# Reading the interface between a minibinder and Hlac_1856

The target is the UPF0201 protein Hlac_1856: MIYSIDVRIEAPVRDTEVTDRVADAIRNVFPDAEPIHEDGRLVAEGHTLDAFSDVLHEQEILDTARRVFLQNSTDEGFDFSLKKQAAFEGVVNFAVGEPDELGEVNVEVRIREPDVEAFIDYVAPETDEGRPVDPVREYGDRVDPEDIDY

The starting design is a 66-residue minibinder: MSLREQIKEIAETAQDLMKKQMDDARKEAKKSGTKESYDQLLERFNAQDKKYSAFQKKLRKALAEQ

Predicted starting complex, target first:
């Protein structure tokens, strides 16, 4: 899909935390991120969520991700938060409810093209028994539609 | 070594231990590749997160008493 988005990733670094490990938490989930330390927090900016979507597919959490994105969406985009320790270990675990005292990995997505619902359908498609319903997008590999066995 | 440096070293050690304890579980979930296996992994991470948050609260108290 052709899309135009802005992604902002931010995580506080508390006095009891190690900065490089919070940076690892971000990079282990967002492999293309280049976090910069800004006065007690790490910030990264980007224009794609394809690598992150691949993690969602691998981890079989598309249904959960889709619900989170839709619940936290507006006409301009959506926001979500991830548990730091799971992220440090390369695992996506959505933080819902009250924030942890250490804070979370906070992600803000703003969508110019196409629109919010269409982009959510792309990044976290609906599933049927844990499988995406869009047959042309599986596990991040290029798939020729003529080669797909329906 | 300063209290801040000691706290960070303790935090690093705790994170390394937790990661090591979860390594087999993460590898097993990936090998199985099912939604159920990843749901069980996330339950373990939620439990680990509670323990780490409680541990970190003690570290913050120690630093604040400095």

The site mixes charged target residues (Asp15, Arg21, Lys83, Glu89, Glu101), polar ones (Thr16, Gln85, Asn93) and hydrophobic ones (Val18, Phe88, Val91, Leu102). Binder helix 1 runs from target Asp15 past Arg21 to Glu89, and helix 2 returns from target Glu60 past Asn93 and Leu102 to Thr16.

Every structure and change in binding described here is predicted, not measured. Each mutant is made from, and compared with, the best design so far, called the template.

## 1. L41Y

As a variant of the template, L41Y is a weaker predicted binder. Leucine and tyrosine at this helix 2 position both only graze target Val91, while binder Arg26 loses its salt bridge to target Glu89. The ring appears to add bulk without useful packing.

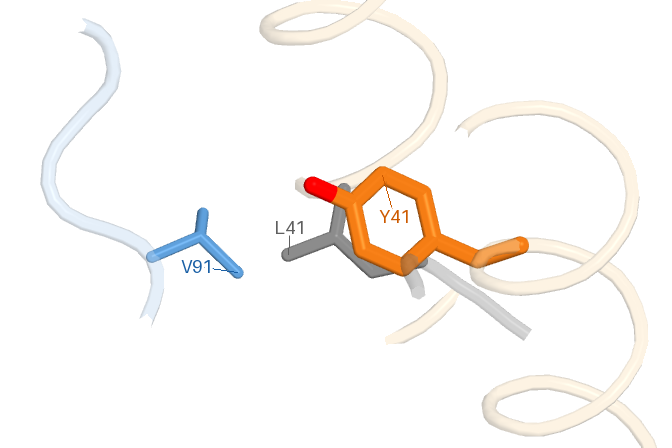
L41Y beside target Val91, with the old side chain gray, the new one orange and the target blue. Only one of the repeated predictions is pictured each time, with dashes for its possible hydrogen bonds; the text follows the consensus of the predictions, so the two can differ.

## 2. E12D+D49S+K57V

Under E12D+D49S+K57V, predicted binding is much worse. Binder Asp12 forms a salt bridge with target Arg21 but gives up packing on Val18. Binder Ser49 trades a salt bridge to target Lys83 for contact with Gln85, and binder Val57 rests on target Glu101. Shortening or removing the acids may be costly, though no substitution is isolated.

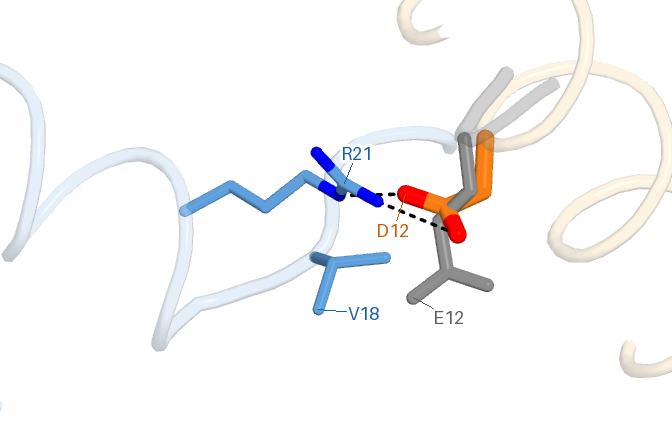
E12D with target Val18 and Arg21.

## 3. L3K

L3K is predicted to make the binder tighter than the template. Neither residue at this early helix 1 position keeps contact with the target. Elsewhere, binder Lys19 gains a salt bridge to target Glu89, and some packing is exchanged. Direct contacts do not explain the gain. L3K joins the template.

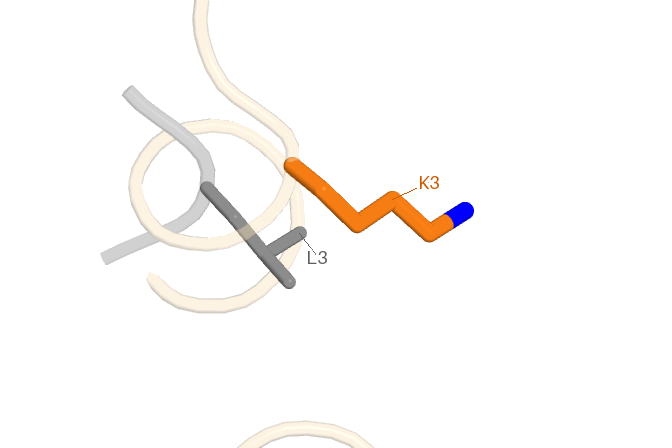
L3K, with no target residue near enough to draw.

## 4. Q56I

The modelled interaction between the target and the Q56I variant suffers greatly. In helix 2, binder Gln56 hydrogen-bonds to target Thr16 and lies against Leu102. Isoleucine retains the packing, but its side chain cannot hydrogen-bond, suggesting that this spot prefers a polar group.

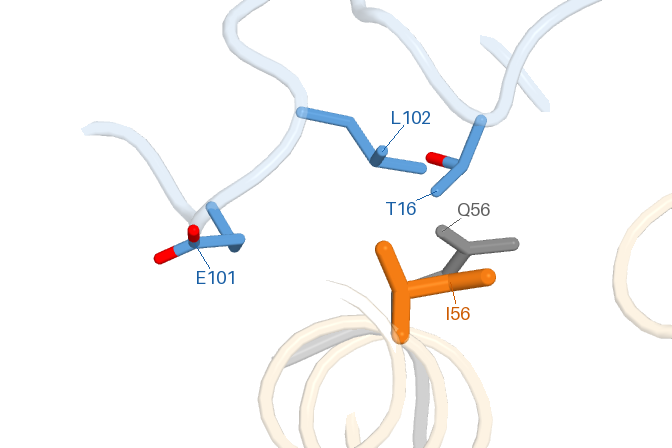
Q56I with target Thr16, Glu101 and Leu102.

## 5. R26F+F45L+L59I

According to the prediction, R26F+F45L+L59I binds worse than the template. Binder Phe26 and Leu45 both still meet target Val91, but neither retains contact with Glu89, and the arginine's salt bridge disappears. Binder Ile59 gains packing on target Thr16, which apparently does not compensate.

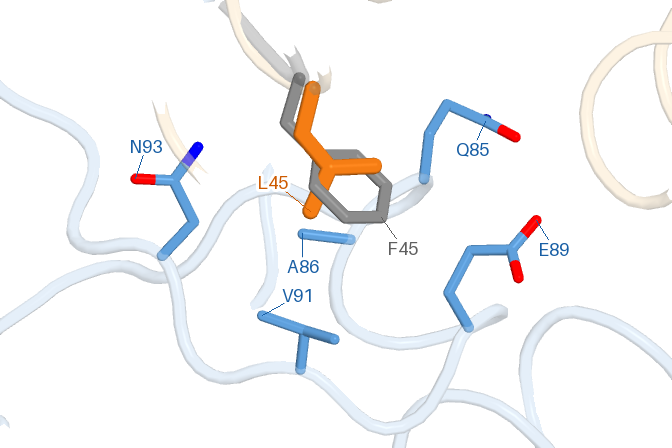
F45L with target Gln85, Ala86, Glu89, Val91 and Asn93.

## 6. K8R+E12N+K35Q

K8R+E12N+K35Q is a much weaker predicted binder than the template. Binder Arg8 hydrogen-bonds to the backbone of target Asp15, and binder Asn12 leaves target Val18 to bond with Arg21. Binder Gln35 loses the lysine's packing and backbone hydrogen bond at target Glu60. New hydrogen bonds evidently need not outweigh what they replace.

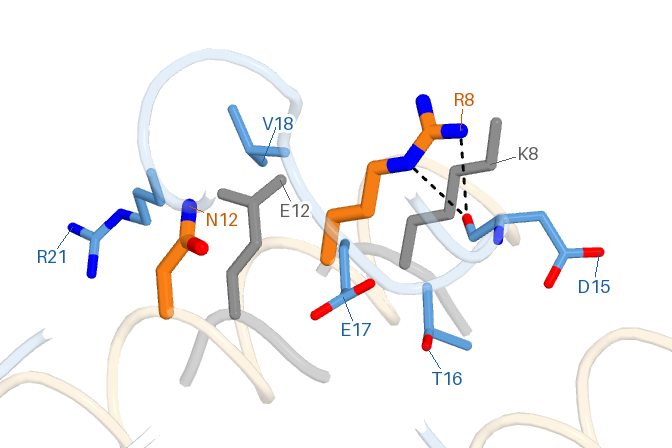
K8R+E12N with target Asp15, Thr16, Glu17, Val18 and Arg21.

## 7. K8N

Under K8N, computed binding is worse. Binder Lys8, in helix 1, only brushes target Asp15, whereas asparagine settles against target Val18. That added contact does not explain the result; perhaps the lost positive charge matters near an acidic surface.

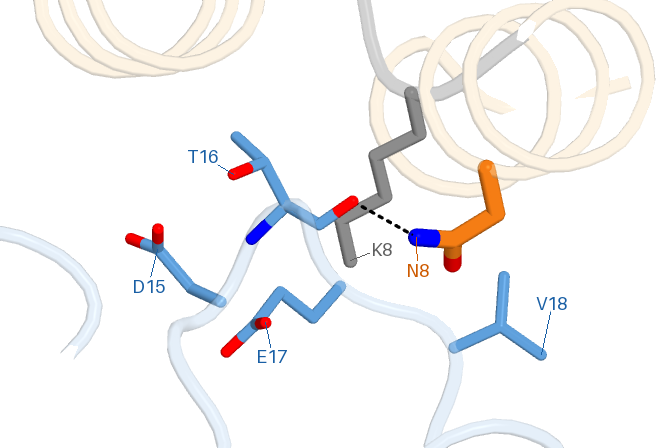
K8N with target Asp15, Thr16, Glu17 and Val18.

## 8. L41F

L41F is expected to make the binder looser. In this template, binder Leu41 rests on target Val91, but phenylalanine finds no lasting contact. The binder shifts, losing salt bridges to target Glu89 and Glu58. Together with L41Y, this suggests that an aromatic ring fits poorly here.

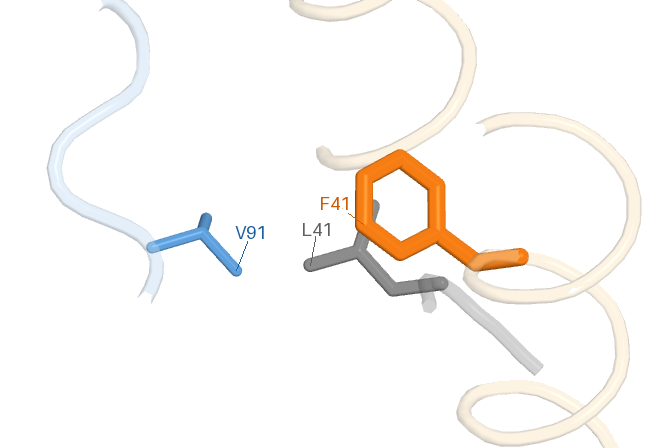
L41F with target Val91.

## 9. Q15K+K19V+D49F

The predicted interaction with Q15K+K19V+D49F suffers badly. Binder Lys15 replaces a hydrogen bond to target Arg21 with a nearby positive charge, and binder Val19 cannot keep the salt bridge to target Glu89. Binder Phe49 adds packing on target Lys83, Gln85 and Ala86, and the whole binder shifts. Poorer charge matching plausibly contributes.

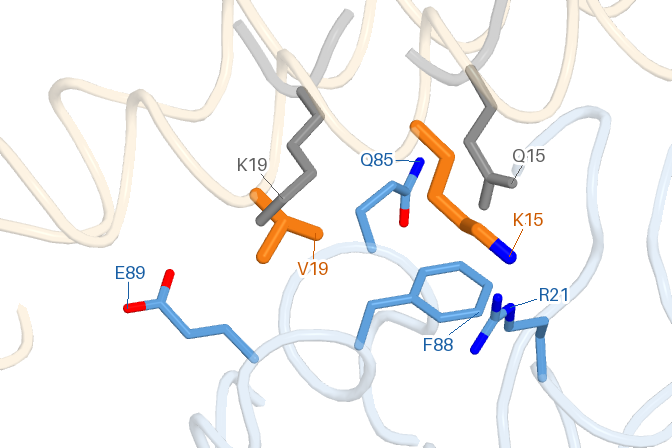
Q15K+K19V with target Arg21, Gln85, Phe88 and Glu89.

## 10. R26Q

According to the prediction, R26Q binds about as well as the template. Glutamine at this helix 1 position keeps the packing on target Val91 and replaces the salt bridge to Glu89 with hydrogen bonds to its side chain and backbone. A neutral polar partner seems sufficient. The template retains Arg26.

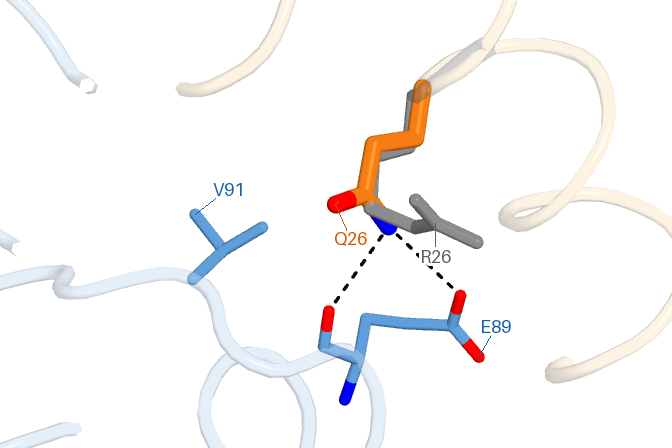
R26Q with target Glu89 and Val91.

## 11. K8E+A11M+D49E

K8E+A11M+D49E is a far weaker predicted binder. The mutant cannot be placed reliably, so its contacts are unknown. In the template, binder Ala11 sits against target Thr16, where methionine might crowd, and binder Lys8 lies near target Asp15, which glutamate might repel. Both ideas are conjecture.

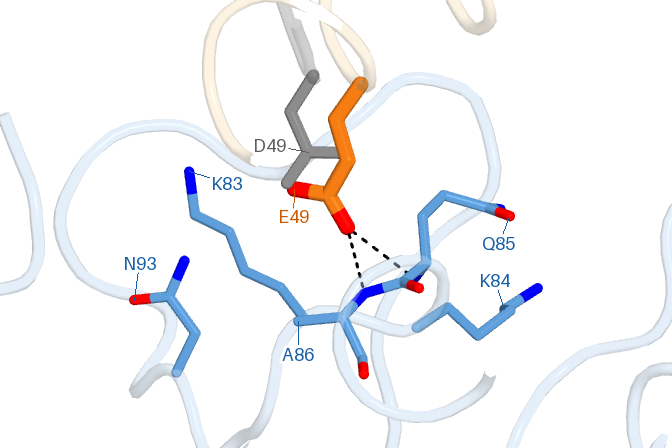
D49E with target Lys83, Lys84, Gln85, Ala86 and Asn93.

## 12. R60Y

Under R60Y, modelled binding is much worse. Binder Arg60, late in helix 2, forms salt bridges with target Asp15 and Glu101 and lies against Thr16 and Arg14. Tyrosine keeps only the contact with target Arg14. Pairing with the acids appears to matter far more than relieving repulsion between the arginines.

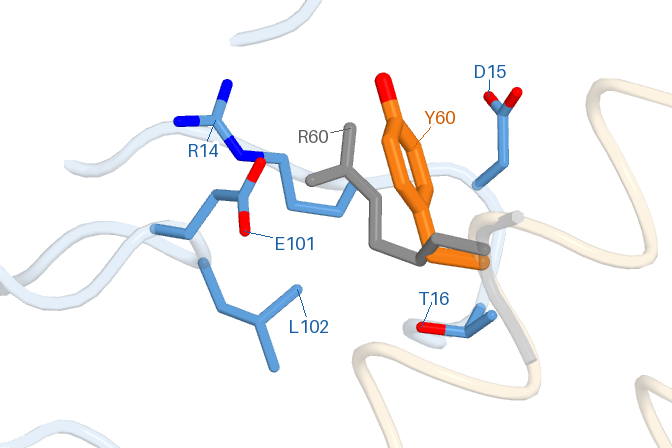
R60Y with target Arg14, Asp15, Thr16, Glu101 and Leu102.

## 13. Y38F+N46Y+K57A

Y38F+N46Y+K57A is predicted to make the binder far looser. No dependable arrangement of the complex emerges. In the template, binder Tyr38 touches target Gln59, binder Lys57 touches target Glu101, and binder Asn46 hydrogen-bonds to target Asn93. Tyrosine may be too large to replace that asparagine, but the effects cannot be separated.

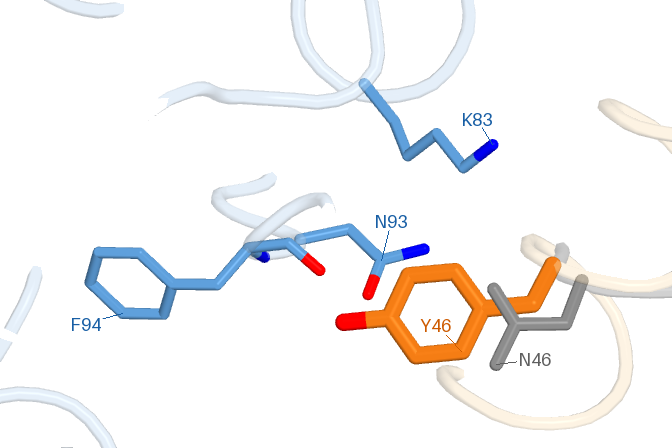
N46Y laid onto the template's pose, with target Lys83, Asn93 and Phe94.

## 14. Y38W+L42Q+Y52F

The computed interaction between the target and Y38W+L42Q+Y52F benefits. All three substitutions lie in helix 2. Where tyrosine touches only target Gln59, binder Trp38 spreads across target Glu58, Gln59 and Glu60 and hydrogen-bonds to the Glu58 backbone. Binder Gln42 turns packing on target Asn93 into hydrogen bonds with Asn93 and the Val92 backbone. Binder Phe52 preserves contact with target Gln85 and Leu102.

Broader packing and bonds to the target's backbone are plausible causes, although no single substitution can take the credit. All three join the template.

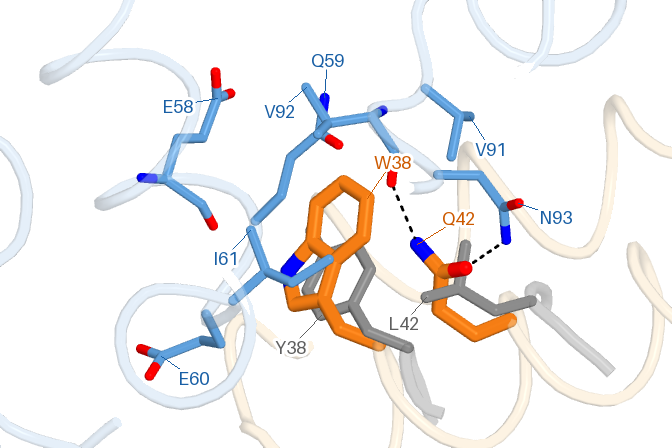
Y38W+L42Q with target Glu58, Gln59, Glu60, Ile61, Val91, Val92 and Asn93.

## 15. F45L+L59Q+L63E

According to the prediction, F45L+L59Q+L63E binds far worse than the new template. Its position on the target is too uncertain to interpret. In the template, binder Phe45 nestles among target Lys83, Gln85, Ala86, Glu89 and Asn93, and binder Leu63 covers target Asp15 and Thr16. Losing the ring and placing an acid beside an acid could both hurt.

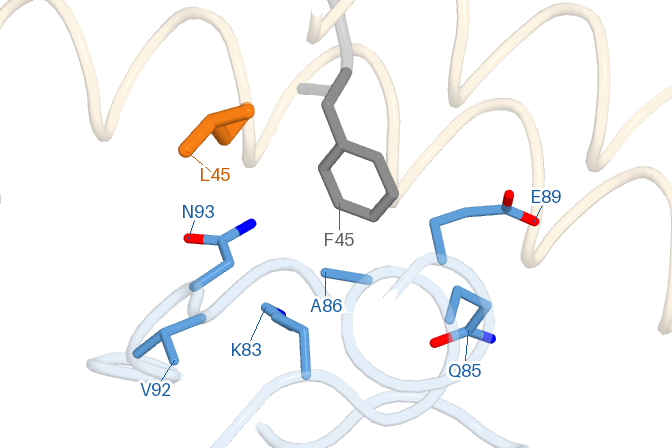
F45L with target Lys83, Gln85, Ala86, Glu89, Val92 and Asn93.

## 16. Q15D+R26M+F52K

Q15D+R26M+F52K is a much weaker predicted binder. Binder Asp15 loses the glutamine's hydrogen bonds to target Arg21 and Gln85 and its packing on Phe88. Binder Met26 keeps target Val91 but releases Glu89. Binder Lys52 still meets target Gln85 and Leu102, though it brings a charge near a hydrophobic side chain. Any of these may contribute.

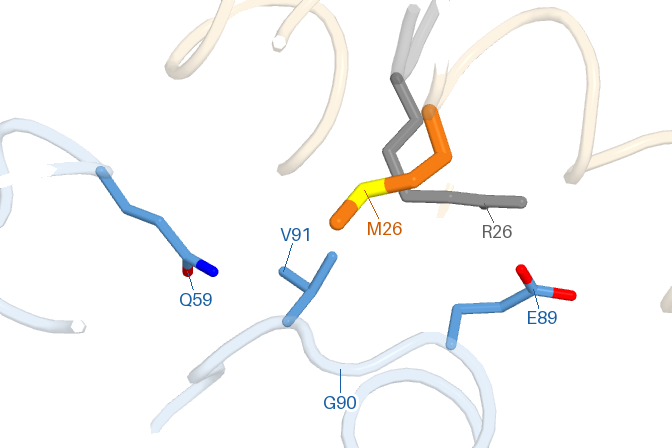
R26M with target Gln59, Glu89, Gly90 and Val91.

## 17. M18L+K19A+Q42F

Under M18L+K19A+Q42F, predicted binding is worse. Binder Phe42 exchanges the glutamine's hydrogen bonds for packing on target Gln59, Ile61, Val91 and Asn93. Binder Leu18 stays on target Gln85, binder Ala19 loses target Phe88, and binder Gln15 loses its hydrogen bonds. The extra packing apparently cannot repay these losses.

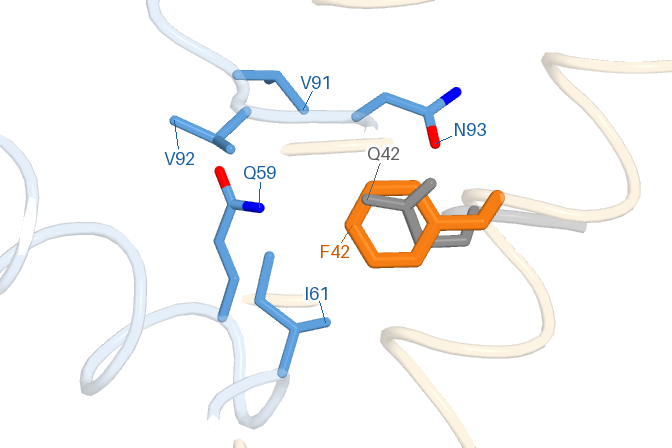
Q42F with target Gln59, Ile61, Val91, Val92 and Asn93.

## 18. E12D+G33D+Q56F

E12D+G33D+Q56F is expected to make the binder much looser. Binder Asp12 again gives up target Val18 while forming a salt bridge with Arg21. Asp33 replaces a flexible glycine in the binder's loop and brings an acid near target Glu58. Binder Phe56 touches target Leu102, just as glutamine does in this template, so the contacts reveal no penalty there. The cause remains unresolved.

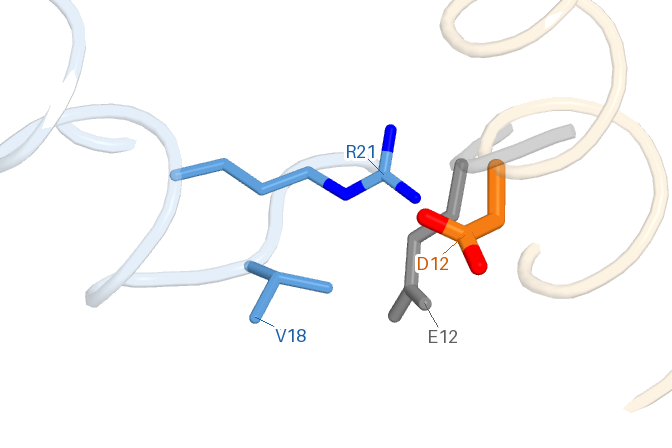
E12D with target Val18 and Arg21.

## The final design

The best design is L3K+Y38W+L42Q+Y52F, from mutant 14: MSKREQIKEIAETAQDLMKKQMDDARKEAKKSGTKESWDQLQERFNAQDKKFSAFQKKLRKALAEQ

It is predicted to bind far better than the starting design, and its interface is modelled with confidence.

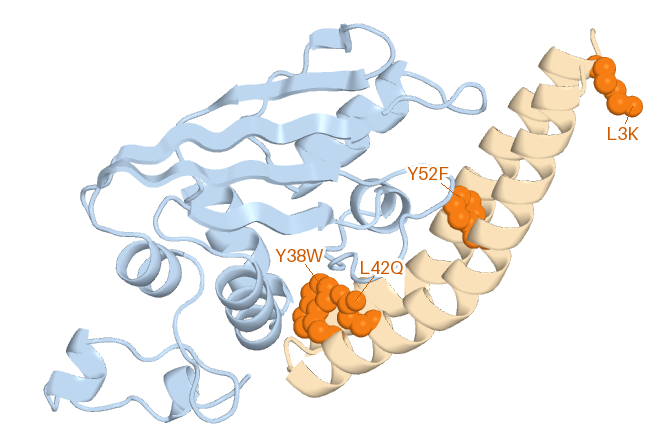
The final complex, with the target pale blue, the binder pale orange and the side chains of L3K+Y38W+L42Q+Y52F as orange spheres.

## What this target wants

Along binder helix 2, the predictions favor alternating packing and polar groups. Single substitutions give the clearest support for Arg60 between target Asp15 and Glu101, for polar binder Gln56, and for binder Leu41 over an aromatic ring. Combined substitutions suggest a broad aromatic at binder position 38, phenylalanine at 45 and 52, and amides at 42 and 46 to hydrogen-bond with target Asn93.

Along helix 1, they favor arginine or glutamine at 26 to engage target Glu89, and lysine at 3 and 8, for reasons the contacts leave open. More tentatively, they favor binder Glu12 reaching target Val18 and binder Gln15 bonding to target Arg21.

They disfavor replacing the binder's hydrogen bonds and salt bridges with hydrophobic bulk. New like-charge pairings, such as lysine beside target Arg21, also look best avoided, though that evidence comes only from combined substitutions.